Target, a DUF952 domain-containing protein from Nitriliruptor (possibly one domain of it): MLVEQPVTPILHIAVATEWEAAGSSYAPPAFTEDGFVHCSAPHQIATVADARFAGREDLVVLTIDSTRLTAPVVWEDLADEGQQFPHVYGPIDRTAVLEARPYRPGPDGRFPRPL
Starting design, a nanobody (VHH) numbered sequentially along the chain shown: QVQLQESGGGLVQAGGSLRLSCAASGYTLSRGYTGWYRQAPGKEREFVAAINSEGYIHYADSVKGRFTISRDNAKNTVYLQMNSLKPEDTAVYYCAAVKSMILGERYWGQGTQVTVSS

Backbone model:
Amino acid sequence: MLVEQPVTPILHIAVATEWEAAGSSYAPPAFTEDGFVHCSAPHQIATVADARFAGREDLVVLTIDSTRLTAPVVWEDLADEGQQFPHVYGPIDRTAVLEARPYRPGPDGRFPRPL
Amino acid sequence: QVQLQESGGGLVQAGGSLRLSCAASGYTLSRGYTGWYRQAPGKEREFVAAINSEGYIHYADSVKGRFTISRDNAKNTVYLQMNSLKPEDTAVYYCAAVKSMILGERYWGQGTQVTVSS
């Protein structure tokens, strides 16, 4: 007996112009440098945004349906930080992206949770 | 307290081979993401190869088929076997490991010089 697993979207913070310039397949510079696309669960992404992208207003958050990706999604704690992050070991097919929304700090200078 | 120590660089003729080693202390390579980067004079540092905790490996296009990354968990060491070396492979080679995914930071070794003469 197989139980259908609930699908939880994974999120990626992209520079808006890099996302807009991508064709059918998105491979950010970080993918070329690291060999994977760093993604986050909804509860993780605001912390990552505050740490990596403070003050940036040129971003989008991509909502990704991981079941539509052709590349492996690996949940891993590469830095032994006490939590796992979803990493996509290949480019992101545009058809896997459910939504791209502008993503910027709120009035307090912190990024809000998008979901 | 995390240290990455590269070794194995040197002078080699084109077509030759070298094996680089990166020994880690204070960092468990089998649980992390470790890779090799290189920087030639006057150029930006570029990615060469990396291996993650589950054994996924990624190579830069310029080295595919010539370079092989591997890991010895018992020695806590990552290797880069470089075959069919070309003069354009001349660079300082750095070992790097992910320090923080939240902050996007890496630990870096001191680097080892590889010089490929024609």
Every structure and every binding outcome described here was computed; nothing was measured.

The first candidate carried the substitution S100P, in CDR3 of the binder. When it came to S100P, predicted binding to the target got far worse than for the starting design, which remained the working design. S100 had hydrogen-bonded to the target's E81. The proline variant could not be placed on the target with any confidence, so its own contacts are unknown. Proline has no hydroxyl group to offer an acid, which may be part of the reason.

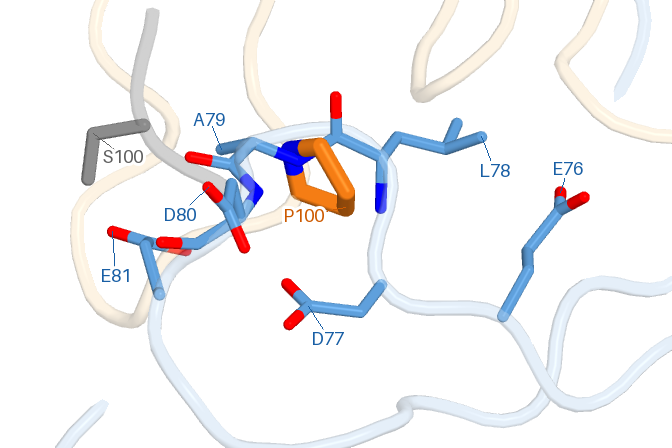
Close-up of S100P laid onto the earlier design's pose, near target residues E76, D77, L78, A79, D80 and E81, with the old side chain gray, the new one orange and the target blue. Throughout, dashed lines are the polar contacts of just the one model drawn; some don't hold up in repeat predictions, and the text doesn't count them.

The next candidate changed the neighbouring CDR3 residue, K99M. As for K99M, the binder ended up with worse predicted binding, and the working design was kept. K99 had only grazed the target's A79, and M99 did the same. The substitution removed a positive charge, but the contacts do not explain the drop.

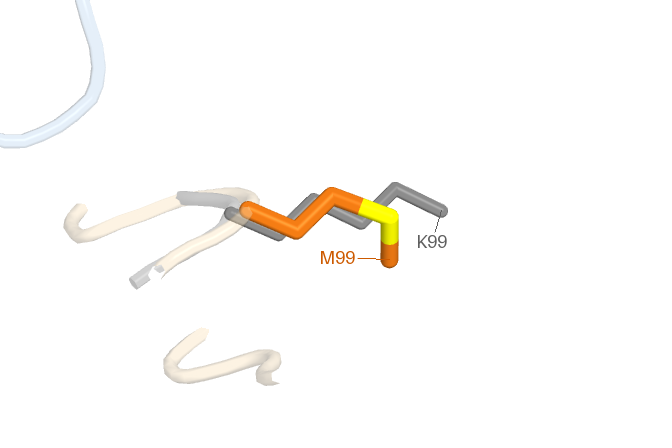
Close-up of K99M, where no target residue is close enough to be drawn.

R106Q came next, near the end of CDR3. As a result of R106Q, predicted affinity decreased by a wide margin, and R106 stayed. This arginine had formed a salt bridge with the target's D34. No reliable pose was found for the glutamine variant. Glutamine is polar but uncharged, so it could not have replaced the salt bridge, and that loss is the likeliest reason.

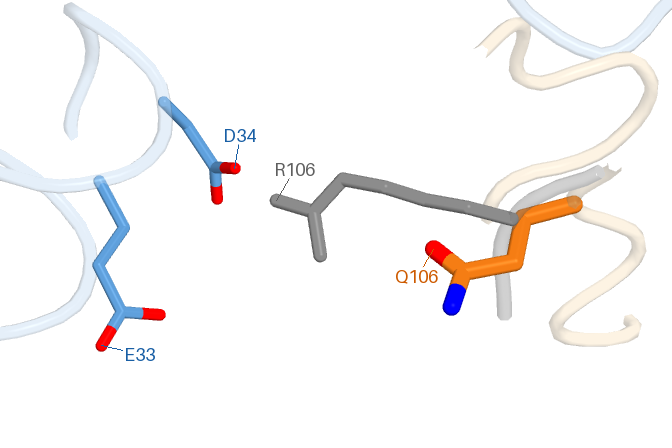
Close-up of R106Q laid onto the earlier design's pose, with target residues E33 and D34.

The following candidate was G32Y, in CDR1. The consequence of G32Y for complex formation with the target was, by prediction, a large loss, and the working design did not change. G32 has no side chain and had made only marginal contact with the target's L78. With tyrosine there, the model had no dependable pose to show. A plausible reading is that a large ring was hard to accommodate at this spot.

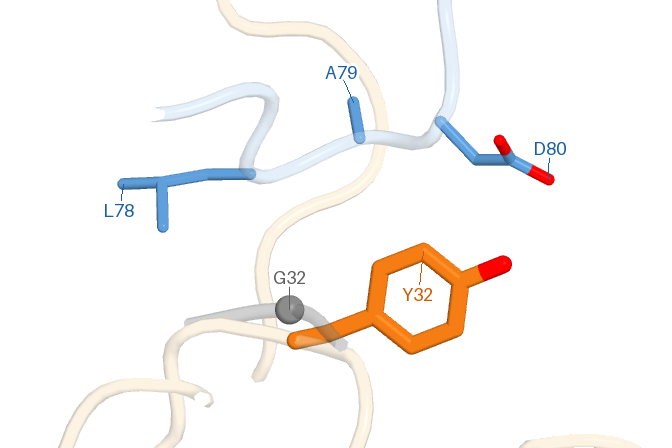
Close-up of G32Y, with target residues L78, A79 and D80.

G32D tried a smaller, charged side chain at the same position. Following G32D, the complex with the target was predicted to be less stable than that of the working design, so glycine was retained. D32 did settle against L78, making more contact than glycine had. Extra contact was evidently not enough here; a negative charge beside a greasy leucine is a poor match, which may account for the result.

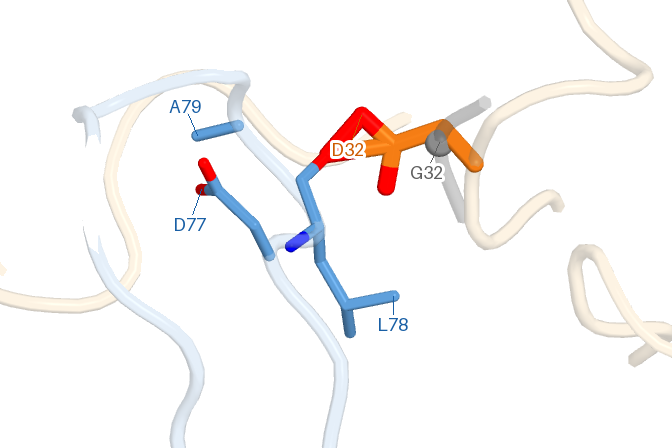
Close-up of G32D, with target residues D77, L78 and A79.

In I102K, a greasy CDR3 side chain was exchanged for a long, positively charged one. The I102K variant looked like a worse binder than the running best in the predictions, and it was dropped. I102 had rested against the target's E81 and F85, while its backbone hydrogen-bonded to R52. K102 kept that backbone bond but lay against T47 and A51 instead. Elsewhere in CDR3, S100 lost its hydrogen bond to E81 and M101 its contact with F85. Lysine is probably a poorer partner than isoleucine for the aromatic F85.

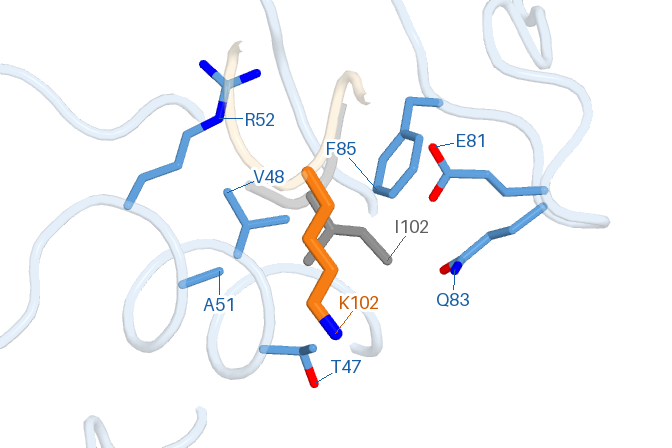
Close-up of I102K, with target residues T47, V48, A51, R52, E81, Q83 and F85.

G32W returned to CDR1 with the largest side chain of all. When it came to G32W, predicted binding to the target got far worse, and the working design kept its glycine. As before, G32 had only skimmed L78, and the tryptophan variant gave no pose that could be trusted. Bulk at this position is again the simplest suspect.

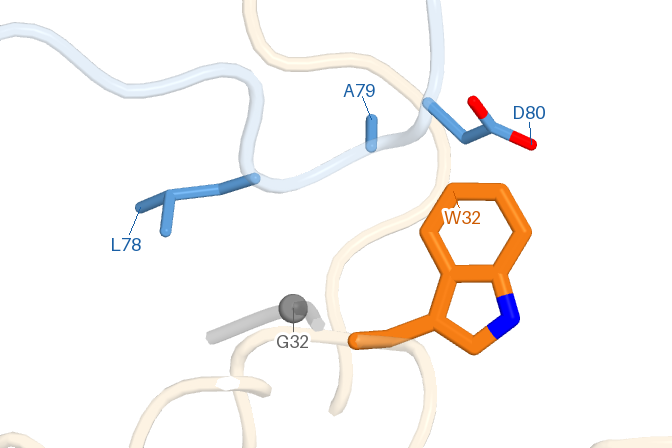
Close-up of G32W, with target residues L78, A79 and D80.

The next candidate, G104N, put a small polar side chain late in CDR3. As for G104N, the binder ended up with better predicted binding, and the substitution was carried forward into a new working design. G104 had hardly met the target's R52, whereas N104 lay against it. A polar side chain next to a charged arginine is a reasonable pairing, and it probably helped.

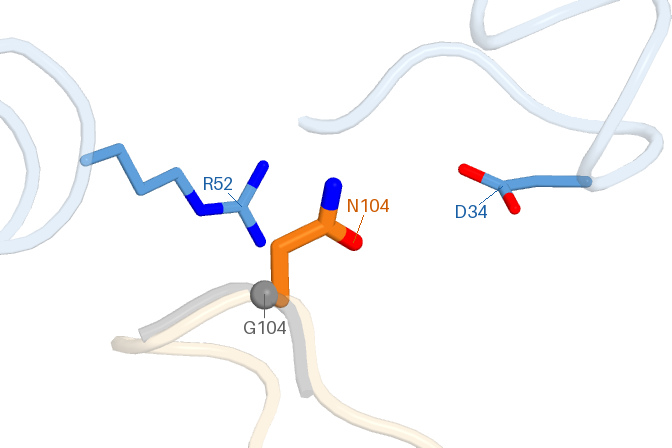
Close-up of G104N, with target residues D34 and R52.

Y56D, in CDR2, was then made on the design containing N104. As a result of Y56D, predicted affinity held at about the same level, and tyrosine was kept. Y56 had lain against the target's P72 and Y89. D56 gave up both and only brushed V74. Losing an aromatic side chain's contacts at so little cost suggests that they contributed little to the prediction.

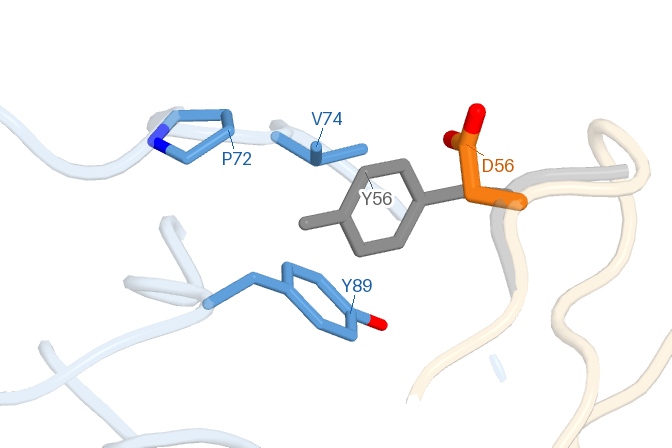
Close-up of Y56D, with target residues P72, V74 and Y89.

S100L revisited the CDR3 serine. The consequence of S100L for complex formation with the target was a large predicted loss, leaving the working design as it was. The hydrogen bond from S100 to E81 disappeared, and L100 simply sat against that acid. New contacts did appear elsewhere, from Y37 to E33 and from I102 to T47 and V48, without rescuing the variant. Leucine cannot hydrogen-bond through its side chain, which probably makes it a poor neighbour for E81.

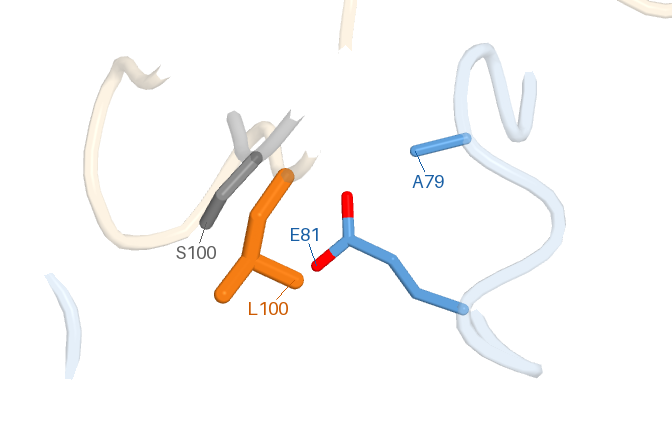
Close-up of S100L, with target residues A79 and E81.

R106S then tested a short, uncharged side chain in place of the CDR3 arginine. Following R106S, the complex with the target was predicted to be far less stable, and R106 was kept. The salt bridge to D34 was again what stood to be lost, and the serine variant had no convincing pose. A neutral serine cannot balance the charge of an aspartate, the probable cause.

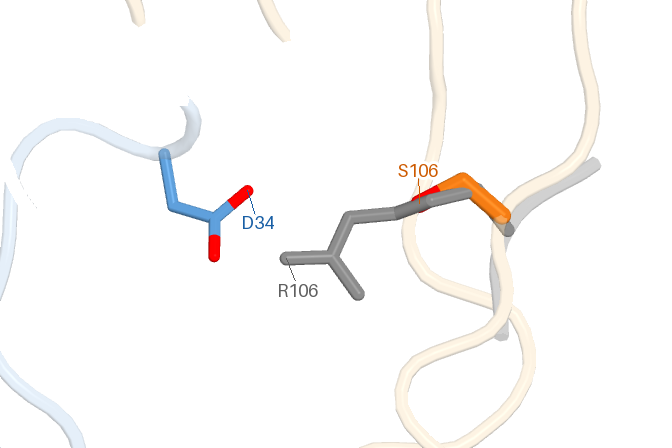
Close-up of R106S, with target residue D34.

R106N repeated the test with asparagine. The R106N variant looked like a far worse binder than the running best, again by prediction, so the arginine remained. Once more the starting point was a salt bridge with D34, and once more no firm pose emerged. Asparagine is polar but carries no charge, so the same inference applies.

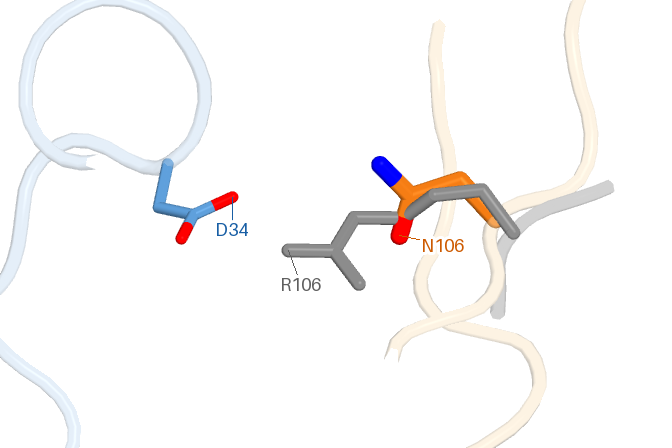
Close-up of R106N, with target residue D34.

N104Q lengthened the side chain that G104N had introduced. When it came to N104Q, predicted binding to the target got far worse, and N104 stayed in the working design. Q104 still lay against R52 and even hydrogen-bonded to it. Y37 also gained contact with E33, but F47 lost its own contact there, N52 its hydrogen bond to Y89, and V98 its contact with L78. The longer side chain may fit less well, though the contacts do not account for so large a drop.

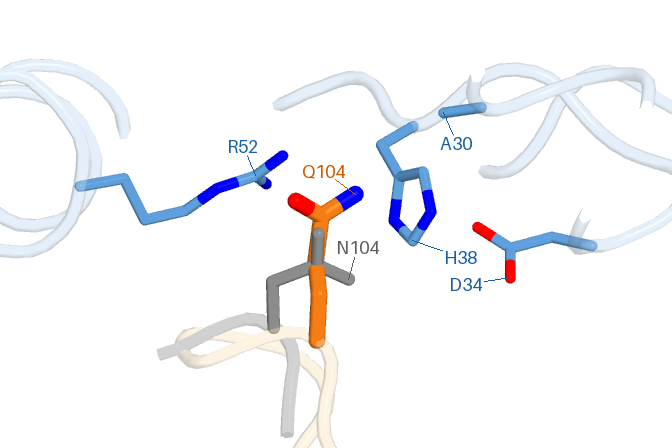
Close-up of N104Q, with target residues A30, D34, H38 and R52.

M101Q replaced a greasy residue in the middle of CDR3 with a polar one. As for M101Q, the binder ended up with far better predicted binding, and Q101 joined N104 in the new working design. M101 had lain against F36, H38, L78, F85 and H87, with backbone hydrogen bonds to R52 and E81. Q101 kept the contacts with L78 and F85 and the backbone bond to R52, touched D77, and hydrogen-bonded to D77, to E81 and to the backbone of L78 and Q83. Glutamine probably suits this polar stretch better than methionine, which has little to offer it. Changes elsewhere were mixed: Y33 gained a hydrogen bond to Y89, while N52 lost one.

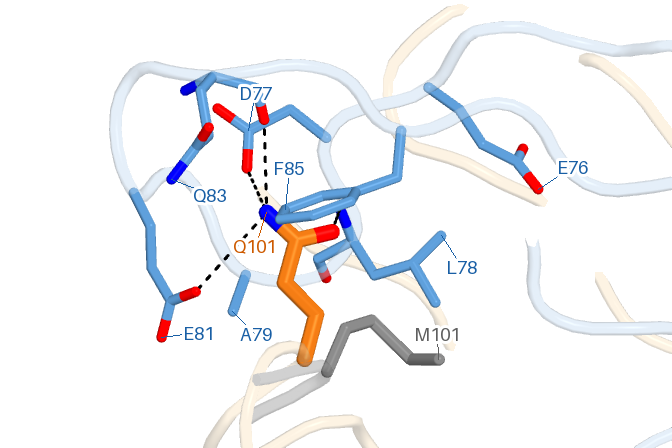
Close-up of M101Q, with target residues E76, D77, L78, A79, E81, Q83 and F85.

N52T was a modest change in CDR2. As a result of N52T, predicted affinity decreased, and N52 was retained. Both residues hydrogen-bonded to E76, and T52 also touched E76, L78 and Y89. Farther away, however, R45 lost its salt bridge with E33, Y33 its hydrogen bond to Y89, and R31 its contact with D80. The missing salt bridge may have mattered most, but why a change at position 52 would cost it is unclear.

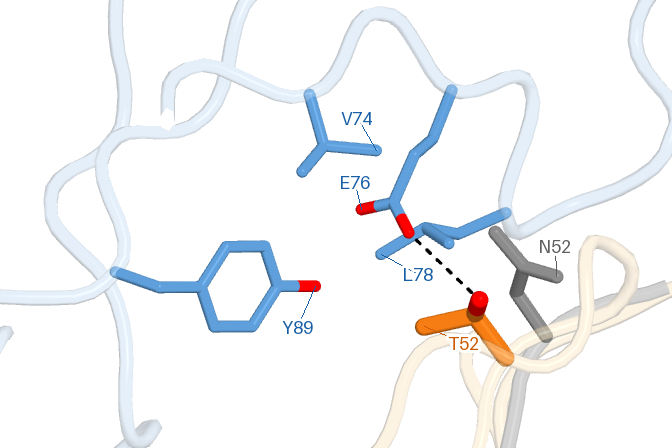
Close-up of N52T, with target residues V74, E76, L78 and Y89.

N104R placed a positive charge at the CDR3 position already tested with glutamine. The consequence of N104R for complex formation with the target was a predicted loss, and asparagine stayed. N104 now hydrogen-bonded to D34 as well as lying against R52. R104 hydrogen-bonded to H38 and touched it, but it also sat close to R52. Two positive charges side by side repel, a likely reason for the loss.

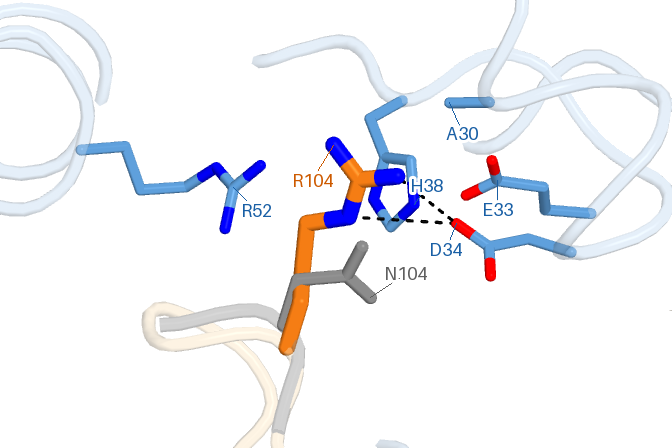
Close-up of N104R, with target residues A30, E33, D34, H38 and R52.

Y33R exchanged a CDR1 tyrosine for arginine. Following Y33R, the complex with the target was predicted to be more stable, and R33 was carried forward alongside N104 and Q101. The contacts at position 33 were the same before and after: F36 and L78, a hydrogen bond to Y89, and a backbone-to-backbone bond with L78. Small gains appeared elsewhere, including a backbone hydrogen bond from Q101 to E81. Added positive charge may suit a surface rich in acids, but no salt bridge from R33 was seen.

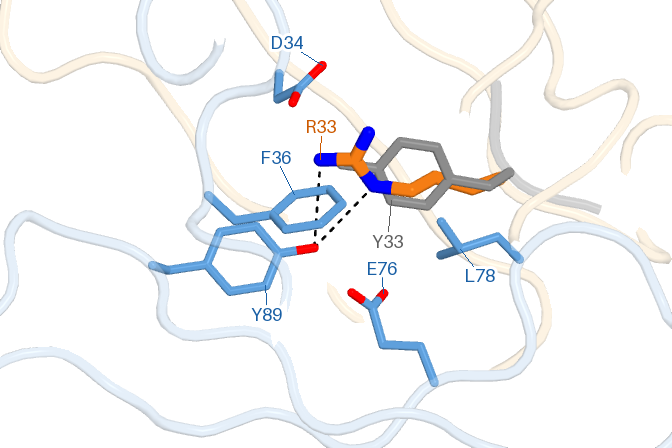
Close-up of Y33R, with target residues D34, F36, E76, L78 and Y89.

V98M swapped one greasy CDR3 side chain for a longer one. The V98M variant looked like neither a better nor a worse binder than the running best, as far as the predictions could tell, and V98 was kept. Both side chains rested against L78 and A79. Only a backbone bond between R31 and D80 was lost. Similar greasy character probably explains the near tie.

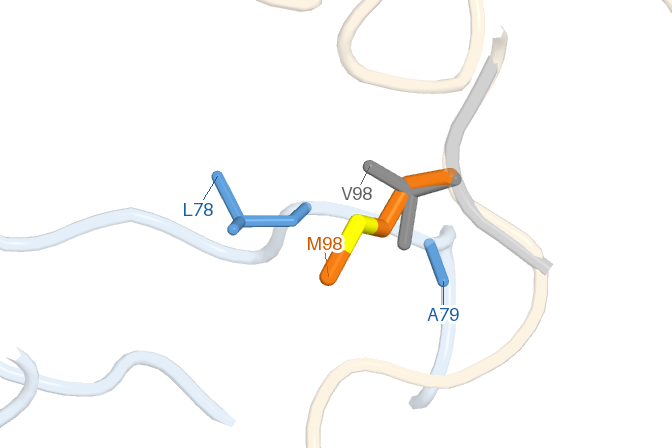
Close-up of V98M, with target residues L78 and A79.

H58R altered the end of CDR2. When it came to H58R, predicted binding to the target stayed about where it was, and the histidine was left in place. H58 and R58 both lay against Y89, with no other contact changes, in keeping with the level result.

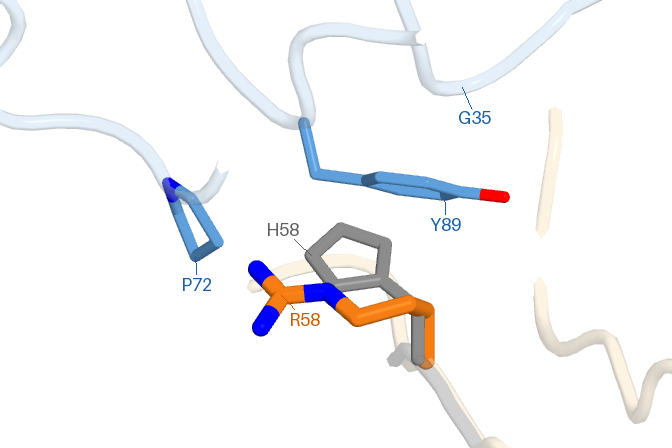
Close-up of H58R, with target residues G35, P72 and Y89.

The overall best was therefore the starting design with Y33R + M101Q + G104N, predicted to bind far better than the start: QVQLQESGGGLVQAGGSLRLSCAASGYTLSRGRTGWYRQAPGKEREFVAAINSEGYIHYADSVKGRFTISRDNAKNTVYLQMNSLKPEDTAVYYCAAVKSQILNERYWGQGTQVTVSS

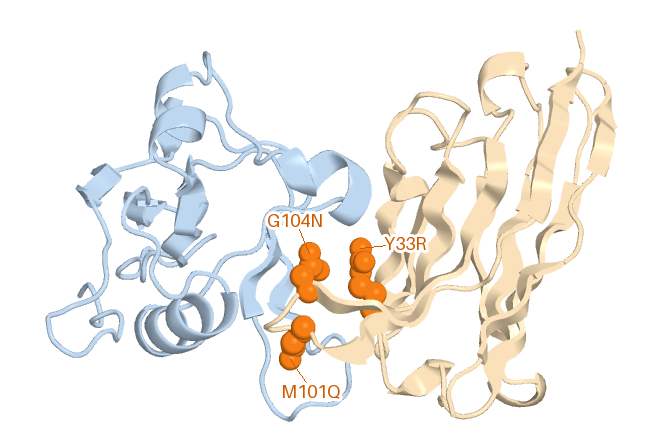
The whole final complex, with the target pale blue, the binder pale orange and the side chains that differ from the start shown as orange spheres.

Taken together, the predictions favor a binder that answers this target's acids with positive charge and hydrogen bonds. The clearest requirement is arginine at 106: glutamine, serine and asparagine all fared far worse, and in the final model R106 bridges both E33 and D34. R31 and R45 make further salt bridges, to D80 and E33, though neither was tested by substitution.

In the middle of CDR3, a polar side chain at 101 is favored for its hydrogen bonds around D77 and E81, while 102 seems better greasy than positively charged. Serine at 100 outperformed proline and leucine, although both were tried before Q101 arrived, and the final model no longer lists its bond to E81. At 104, asparagine was preferred to glycine, glutamine and arginine: small and polar, without a second positive charge beside R52.

In CDR1, position 32 is best left as glycine, since both large rings and an acid lost ground. Arginine at 33 is favored, for reasons the contacts leave open, as they do for keeping K99. In CDR2, asparagine at 52 was preferred to threonine, while 56 and 58 tolerated the one change tried at each, as did 98 in CDR3. The main things to avoid are losing the charge at 106, adding bulk at 32, and judging a substitution by its number of contacts alone.